Substitutions in a nanobody designed against the flagellar secretion chaperone FliS

The starting design is a 114-residue nanobody that sits against a mostly helical surface of FliS from an unclassified Spirochaetota bacterium, using all three CDRs and part of its framework. Every structure and binding effect described here is predicted by computation rather than measured.

Target sequence: MDKENILHYRETQIKTASKGKLIVILYDGLLRFLDIALENIPKKKYDVVNNNIIKAQDIITELIMSLNMDAGDISQKLFSIYTFFNKMLIEGNMKKDPKPIIFVRKMAAELRDAWNQIANKGGTPDIEDMKKDGGIDVAG

Starting nanobody: QVQLVETGGGLVQPGGSLRLSCTASGFDFSGSPMTWYRQAPGKQRELVAVINKDGSKTNYTDSVRGRFTISRDNTKNMVYLQMNSLKPEDTAVYYCNVLSGDSWGQGTQVTVSS

In silico complex, binder last:
């Protein structure tokens, strides 16, 4: 099997992965960056805090770019939640205050668990409920 | 202090095109995702399009997908909305903003009628 066939096989494997699992991977990255920021506030390693909050905001932007904007009121609610997350992270990072960051982490973890439950049901997730809650454009 | 200035609106016939511009200052523009919103008479302000900080990713409400294109020029601190195949339902005041912004410009009026 030549290099072109190996690359095509790997692309096919990525495309057949659960799209719900891809969203969970984004949430896991978000939670990891928030945890690193929270661990480093009491250590006063503010460059580390700043870098990881910026990475967290980049993931939130990715989640916004993945939204299905026409999934009704739920996608508008999720868009509002994500923009609220960004405001809370900006405030927490500016003041080096862990409380707004902890709040975002808690809410993001709850959303992550909801997506993970849907992704783990295999080929029969309730996409309408997830569209209502997430509004994320998961074709499938 | 955040300042946002929208221009490029006007009166246009159905099927026409307009290009809206937004000049932004008072914040880290090149590090910020940007949005376009619109507000039709008697309706809530609604999201139209969003673009990430380097312009590599965009998202649109379905009613404009394929007709509108958001873009940005980080060297000029500008964001744009190219609007093609305009319909009467696109009539609204259009606003730009930073993704999490609380400051608003005056907007630019787009009117689509025959």
């Amino acid at each position: 099997m030549d290099k072109e066939n190996i690359l095509h096989y790997r692309e096919t494997q990525i495309k057949t992965a659960s799209k719900g699992k891809l969203i969970v991977i984004l949430y896991d990255g978000l939670l990891r960056f928030l945890d690193i920021a929270l661990e480093n506030i009491p250590k006063k390693k503010y460059d580390v805090v700043n870098n990881n909050i910026i990475k967290a905001q980049d993931i939130i932007t990715e989640l916004i770019m993945s939204l299905n904007m026409d999934a009704g009121d739920i996608s508008q609610k999720l868009f509002s939640i994500y923009t609220f997350f960004n405001k809370m992270l900006i405030e927490g990072n500016m003041k080096k205050d862990p409380k707004p960051i902890i709040f975002v982490r808690k809410m993001a973890a709850e959303l992550r668990d909801a997506w993970n439950q849907i992704a783990n049901k295999g080929g029969t997730p309730d996409i309408e409920d997830m569209k209502k809650d997430g509004g994320i454009d998961v074709a499938g | 202090q955040v300042q946002l200035v929208e221009t490029g609106g006007g009166l246009v016939q159905p099927g026409g095109s307009l290009r809206l511009s937004c000049t932004a200052s008072g914040f880290d523009f090149s590090g910020s995702p940007m949005t376009w919103y619109r507000q039709a008479p008697g309706k809530q302000r609604e999201l139209v399009a969003v673009i990430n900080k380097d312009g590599s990713k965009t998202n649109y409400t379905d009613s404009v997908r394929g007709r509108f294109t958001i873009s940005r020029d980080n060297t000029k601190n500008m964001v744009y909305l190219q609007m093609n195949s305009l319909k009467p339902e696109d009539t609204a005041v259009y606003y730009c903003n930073v993704l999490s912004g609380d400051s608003w410009g005056q907007g630019t009026q787009v009117t689509v009628s025959s």

Numbering is sequential along each chain and follows no antibody scheme. The nanobody's Leu47, Val50 and Leu99 cover a hydrophobic patch formed by target Ile64, Met65 and Phe79. Its Pro33 rests on target Thr61, and its Asn59 hydrogen-bonds to the target backbone. Salt bridges link nanobody Lys53, Lys57 and Asp102 to target Asp58, Glu62 and Lys87, respectively. Below, residues belong to the nanobody unless labelled as the target's.

Changing Ser100 to Gly in CDR3 increases predicted affinity over the starting design. Serine lies against target Lys87, whereas glycine only grazes target Thr83, Asn86 and Lys87. Neighbouring Leu99 gains a backbone hydrogen bond to target Asn86, although Pro33 loosens from target Thr61. Removing the side chain may let the loop settle more comfortably against the helix. This variant becomes the current lead, the design on which each new variant is built and against which it is judged.

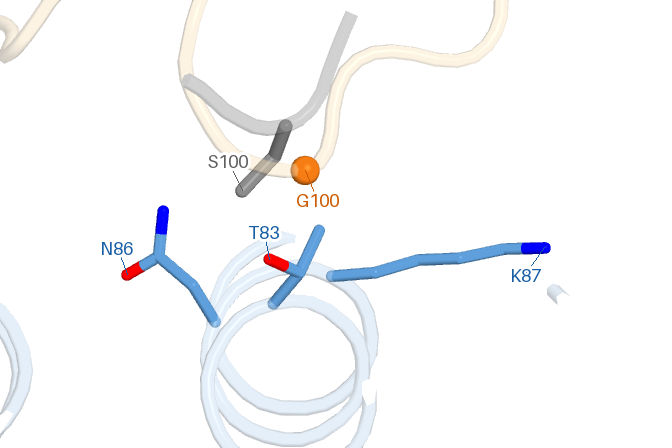
Ser100 to Gly beside target Thr83, Asn86 and Lys87, with the old residue in gray, the new in orange and the target's in blue. These views use one predicted model apiece and draw its polar contacts as dashes; the discussion ignores those that don't recur across predictions.

Thr58 to Tyr, in CDR2, gives a far poorer predicted binder. Both residues merely brush target Met65, so the ring adds no real packing, and Leu99 loses contact with target Phe79. The bulky side chain may disturb the fit indirectly.

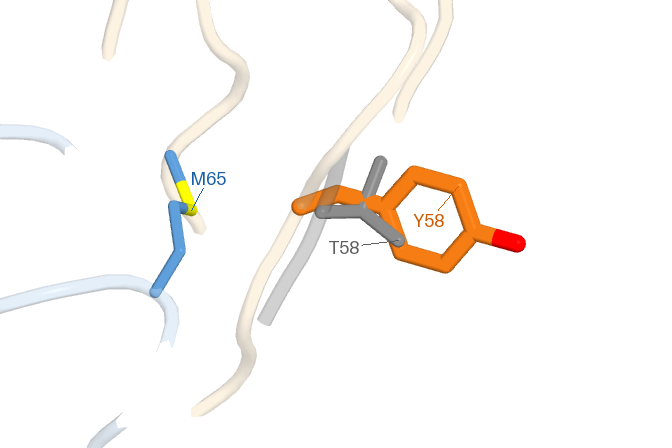
Thr58 to Tyr, shown with target Met65.

With Asp102 to Gly in CDR3, predicted affinity decreases sharply. The salt bridge to target Lys87 disappears, and glycine makes no lasting contact. Val50 replaces Leu99 against target Phe79, and the nanobody's own Thr61 gains a hydrogen bond to target Gln76. These shifts apparently cannot make up for the lost charge pair.

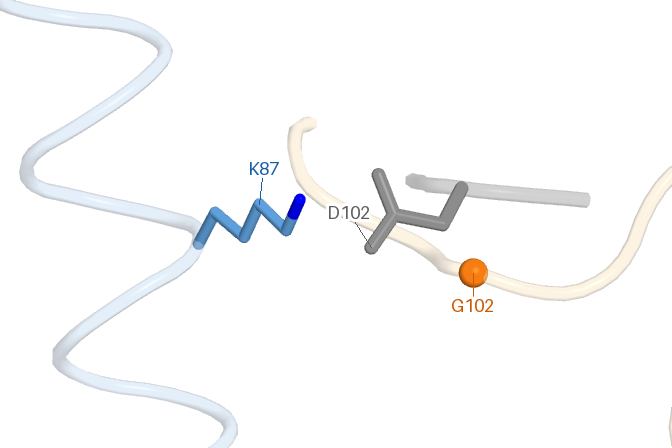
Asp102 to Gly, shown with target Lys87.

Combining Pro33 to Arg in CDR1 with Asn52 to Asp in CDR2 yields a much poorer predicted binder. Both original residues lightly touch target Thr61, and Asn52 also reaches target Met65. The variant cannot be placed reliably on the target, so contacts do not show which new charge, if either, is responsible.

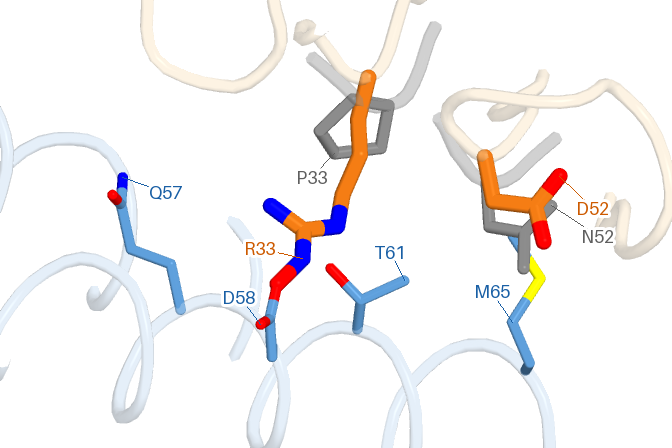
Pro33 to Arg and Asn52 to Asp, with target Gln57, Asp58, Thr61 and Met65.

Gly100 to Ala decreases predicted affinity. Alanine skims target Thr83, Asn86 and Lys87 just as glycine does, but the backbone hydrogen bond between Leu99 and target Asn86 is lost. Pro33 returns to target Thr61 and Asp62 hydrogen-bonds to the backbone of target Asp70, without offsetting the decrease. Even a methyl group seems to hinder the loop.

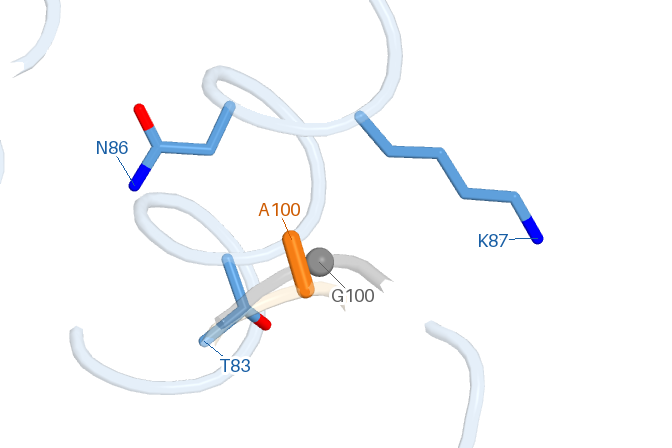
Gly100 to Ala, with target Thr83, Asn86 and Lys87.

The variant carrying Leu99 to Gly in CDR3 is a far poorer predicted binder. Leucine nestles among target Ile64, Phe79, Thr83 and Asn86, and without it no dependable binding arrangement emerges. Its side chain probably serves as a hydrophobic anchor between the target helices.

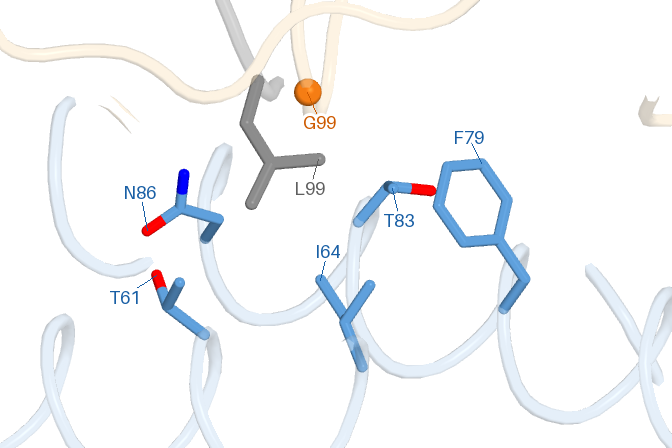
Leu99 to Gly, with target Thr61, Ile64, Phe79, Thr83 and Asn86.

Lys53 to Thr in CDR2 greatly decreases predicted affinity. Lysine forms a salt bridge with target Asp58, which a short, neutral threonine cannot do. That loss is a plausible cause, though the variant's placement is too uncertain to reveal its contacts.

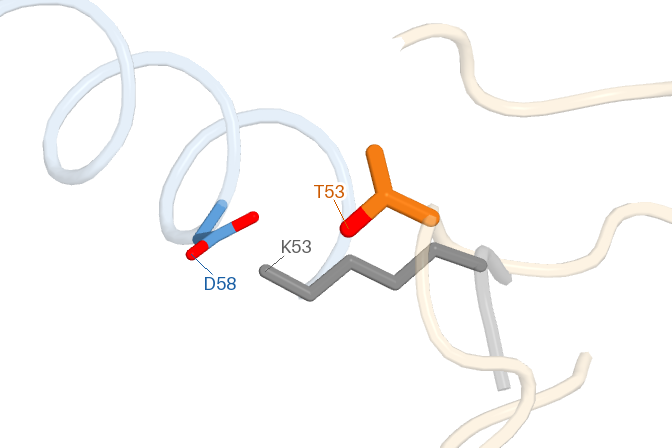
Lys53 to Thr, shown with target Asp58.

Asn52 to Phe makes a poorer predicted binder. The ring lies against target Thr61, which asparagine only grazes, but Leu99 comes away from target Phe79 and Thr83. Extra bulk in CDR2 may gain local contact at the expense of the CDR3 anchor.

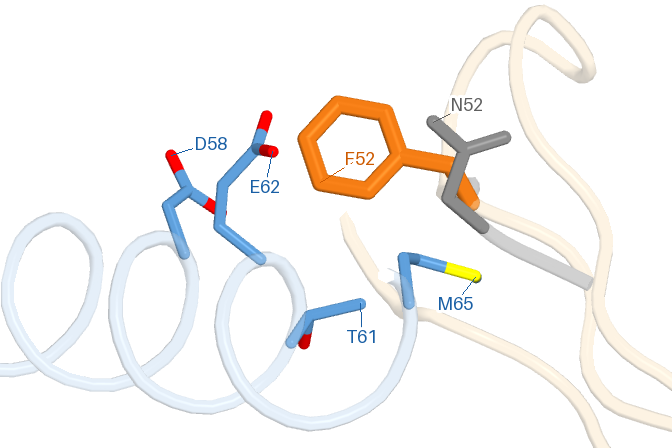
Asn52 to Phe, with target Asp58, Thr61, Glu62 and Met65.

When Pro33 to Ser is paired with Thr58 to Ile, predicted affinity decreases steeply. The original residues make only glancing contact with target Thr61 and Met65, respectively, and the variant has no well-defined position on the target. Such light contacts do not explain the result, and the two substitutions cannot be separated.

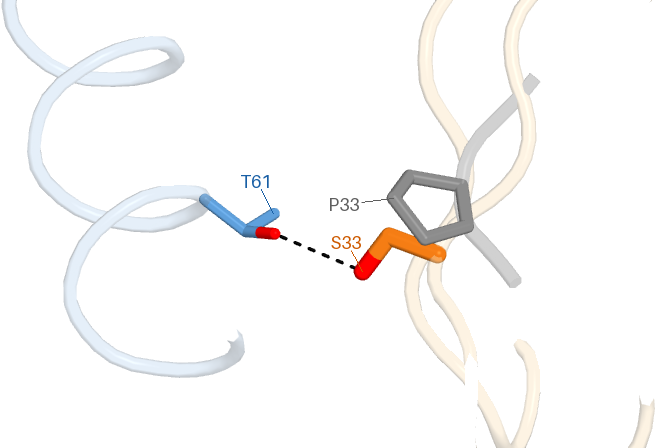
Pro33 to Ser, shown with target Thr61.

Asp102 to Trp gives a poorer predicted binder. Tryptophan leans on target Lys87 but cannot form the salt bridge, while Asp62 picks up contact with target Met69. The decrease is smaller than with glycine, suggesting that packing against the lysine partly replaces an opposing charge.

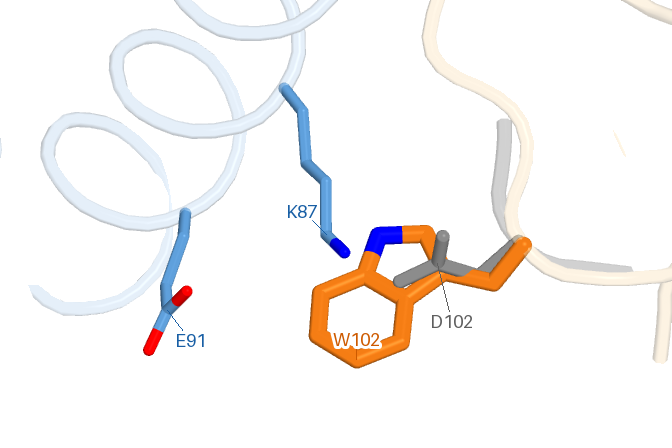
Asp102 to Trp, with target Lys87 and Glu91.

On changing Lys53 to Asn, predicted affinity decreases by a wide margin. The salt bridge with target Asp58 gives way to a faint contact, although Pro33 settles onto target Thr61. Together with the threonine result, this suggests that the position needs reach and positive charge, and that polarity alone is insufficient.

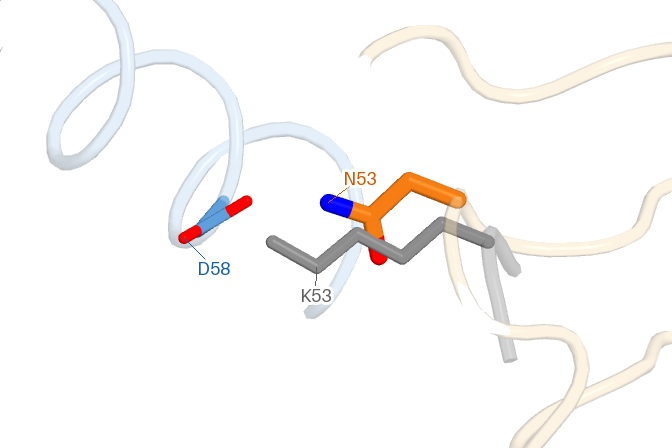
Lys53 to Asn, shown with target Asp58.

Lys53 to Arg produces a better predicted binder. Arginine keeps the salt bridge to target Asp58 and also lies closely against that residue and target Ile54. Its longer side chain and broad guanidinium group probably add contact surface while preserving the charge. This variant, which retains Gly100, becomes the current lead.

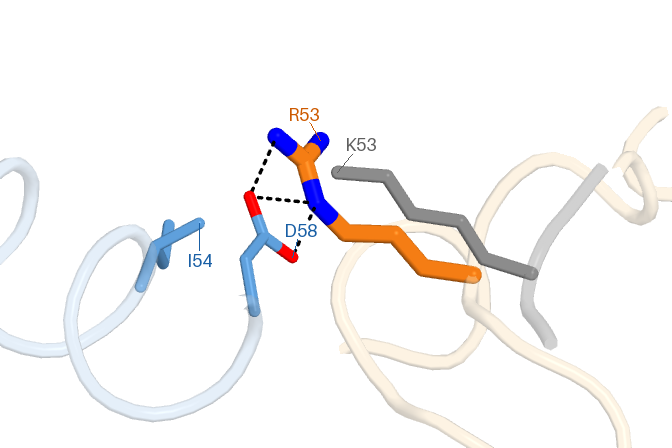
Lys53 to Arg, with target Ile54 and Asp58.

Introducing Pro33 to Thr together with Val50 to Ile, in CDR1 and CDR2, greatly increases predicted affinity. Proline only skims target Thr61 and Asn86, whereas threonine fits against target Thr61 and hydrogen-bonds to it. In the current lead valine contacts target Met65, and the larger isoleucine also reaches target Ile64, while Asn59 stops resting on target Met65. Both the polar pairing and the fuller hydrophobic cover may help, but neither substitution is tested alone. Both are carried forward into the current lead.

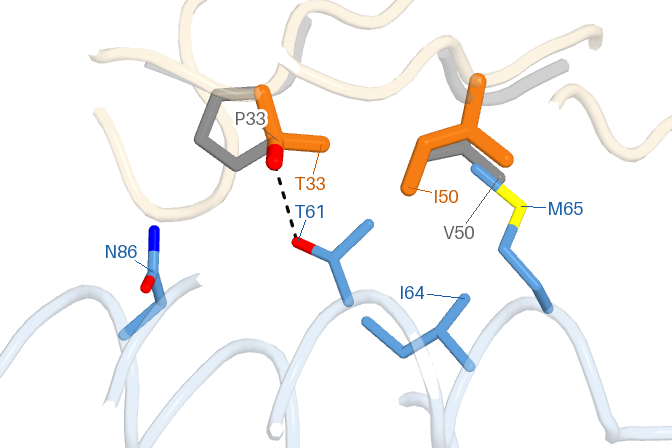
Pro33 to Thr and Val50 to Ile, with target Thr61, Ile64, Met65 and Asn86.

Thr33 to Ile with Asp102 to Ile makes a far poorer predicted binder. The pair removes the groups that hydrogen-bond to target Thr61 and form the salt bridge with target Lys87, and the complex is no longer modelled with confidence. Earlier variants suggest that losing Asp102 is costly, but the share due to position 33 is unknown.

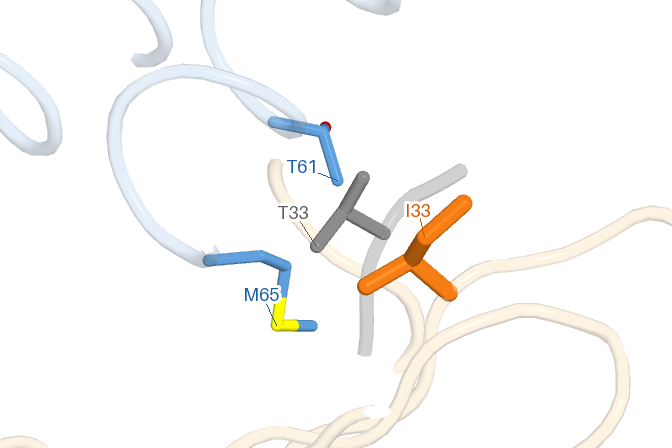
Thr33 to Ile, with target Thr61 and Met65.

For Arg53 to Tyr combined with Thr58 to Ile, the decrease in predicted affinity is large. Tyrosine still lies against target Ile54 and Asp58 but forms no salt bridge, and position 58 stays in marginal contact with target Met65. Ile50 leaves target Ile64, Asp62 leaves target Asp70, and Asn59 loses its hydrogen bond to the backbone of target Leu67 while regaining target Met65. The missing charge is a likely contributor, though every variant altering Thr58 also fares badly.

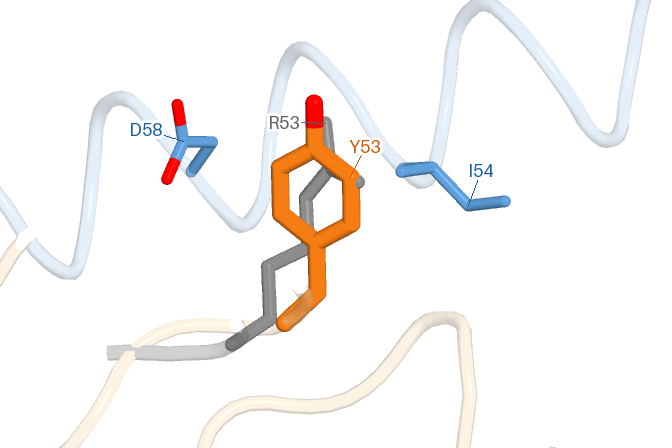
Arg53 to Tyr, with target Ile54 and Asp58.

Gly100 to Ser, which restores the starting residue, gives a poorer predicted binder. Where glycine hardly meets target Thr83 and Lys87, serine hydrogen-bonds to the backbone of target Thr83 and to target Asn86, and sits against target Asn86 and Lys87. Asn59 also regains target Met65. However, Thr33 loses its close fit with target Thr61, as does Arg53 with target Ile54 and Asp58. As with alanine, a side chain here seems to compromise the fit elsewhere, even when its own contacts look favourable.

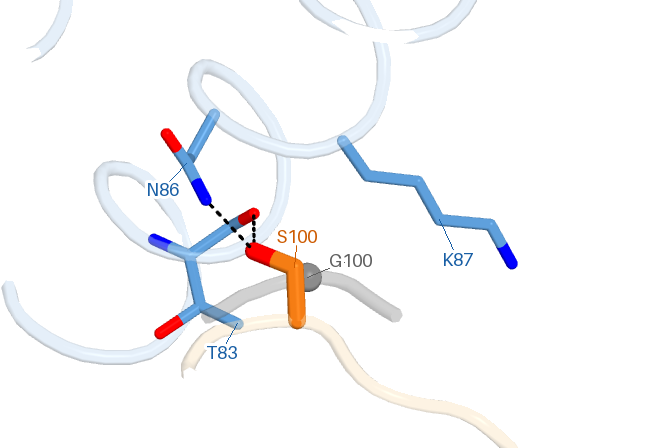
Gly100 to Ser, with target Thr83, Asn86 and Lys87.

With Leu99 to Pro, predicted affinity decreases. Proline keeps contact with target Thr83 and Asn86, including the backbone hydrogen bond to the latter, but does not reach target Ile64 or Phe79. Asn59 also loses its hydrogen bond to the backbone of target Leu67. Proline appears to fill only part of the space that leucine occupies and glycine would leave empty.

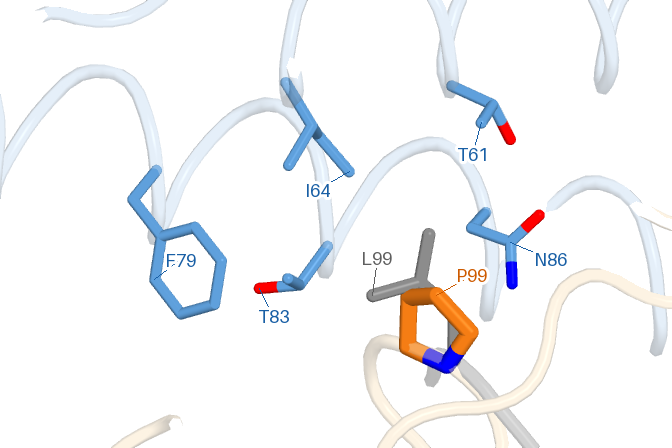
Leu99 to Pro, with target Thr61, Ile64, Phe79, Thr83 and Asn86.

The best design overall therefore carries Pro33 to Thr, Val50 to Ile, Lys53 to Arg and Ser100 to Gly. It is a far better predicted binder than the starting nanobody, and its interface is modelled with confidence.

Final nanobody: QVQLVETGGGLVQPGGSLRLSCTASGFDFSGSTMTWYRQAPGKQRELVAIINRDGSKTNYTDSVRGRFTISRDNTKNMVYLQMNSLKPEDTAVYYCNVLGGDSWGQGTQVTVSS

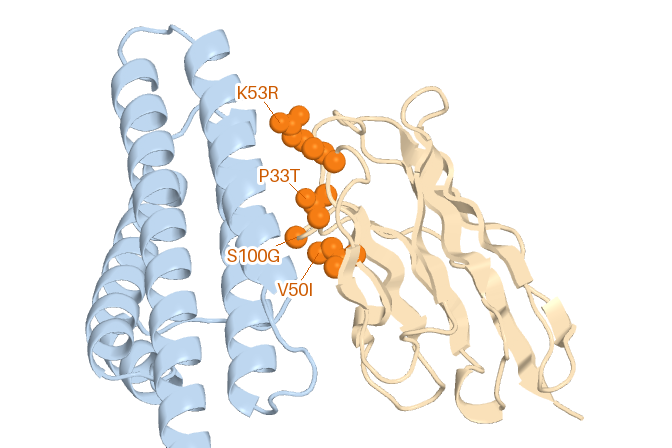
The final complex, with FliS in pale blue, the nanobody in pale orange and the side chains that differ from the start as orange spheres.

For this face of FliS, the predictions favour aliphatic cover over target Ile64, Met65 and Phe79, supplied by Leu99, Ile50 and Leu47, with complementary charges around it. Position 53 does best with a long, positive side chain facing target Asp58, arginine more so than lysine, and position 102 with an acidic one facing target Lys87. A small hydrogen-bonding threonine at position 33 appears to suit target Thr61, although its benefit is seen only together with Ile50. Position 100 does best as glycine. Leu47, the salt bridge from Lys57 to target Glu62, and the hydrogen bonds from Asn59 to the backbone of target Ile64 and Leu67 all remain in the final interface, but no substitution tests them.

The predictions argue against neutralising positions 53 or 102, shortening Leu99, adding a side chain at position 100, or placing large aromatic residues at positions 52 or 58. A new local contact is not enough on its own, since several variants gain one while loosening the fit elsewhere and end up as poorer predicted binders.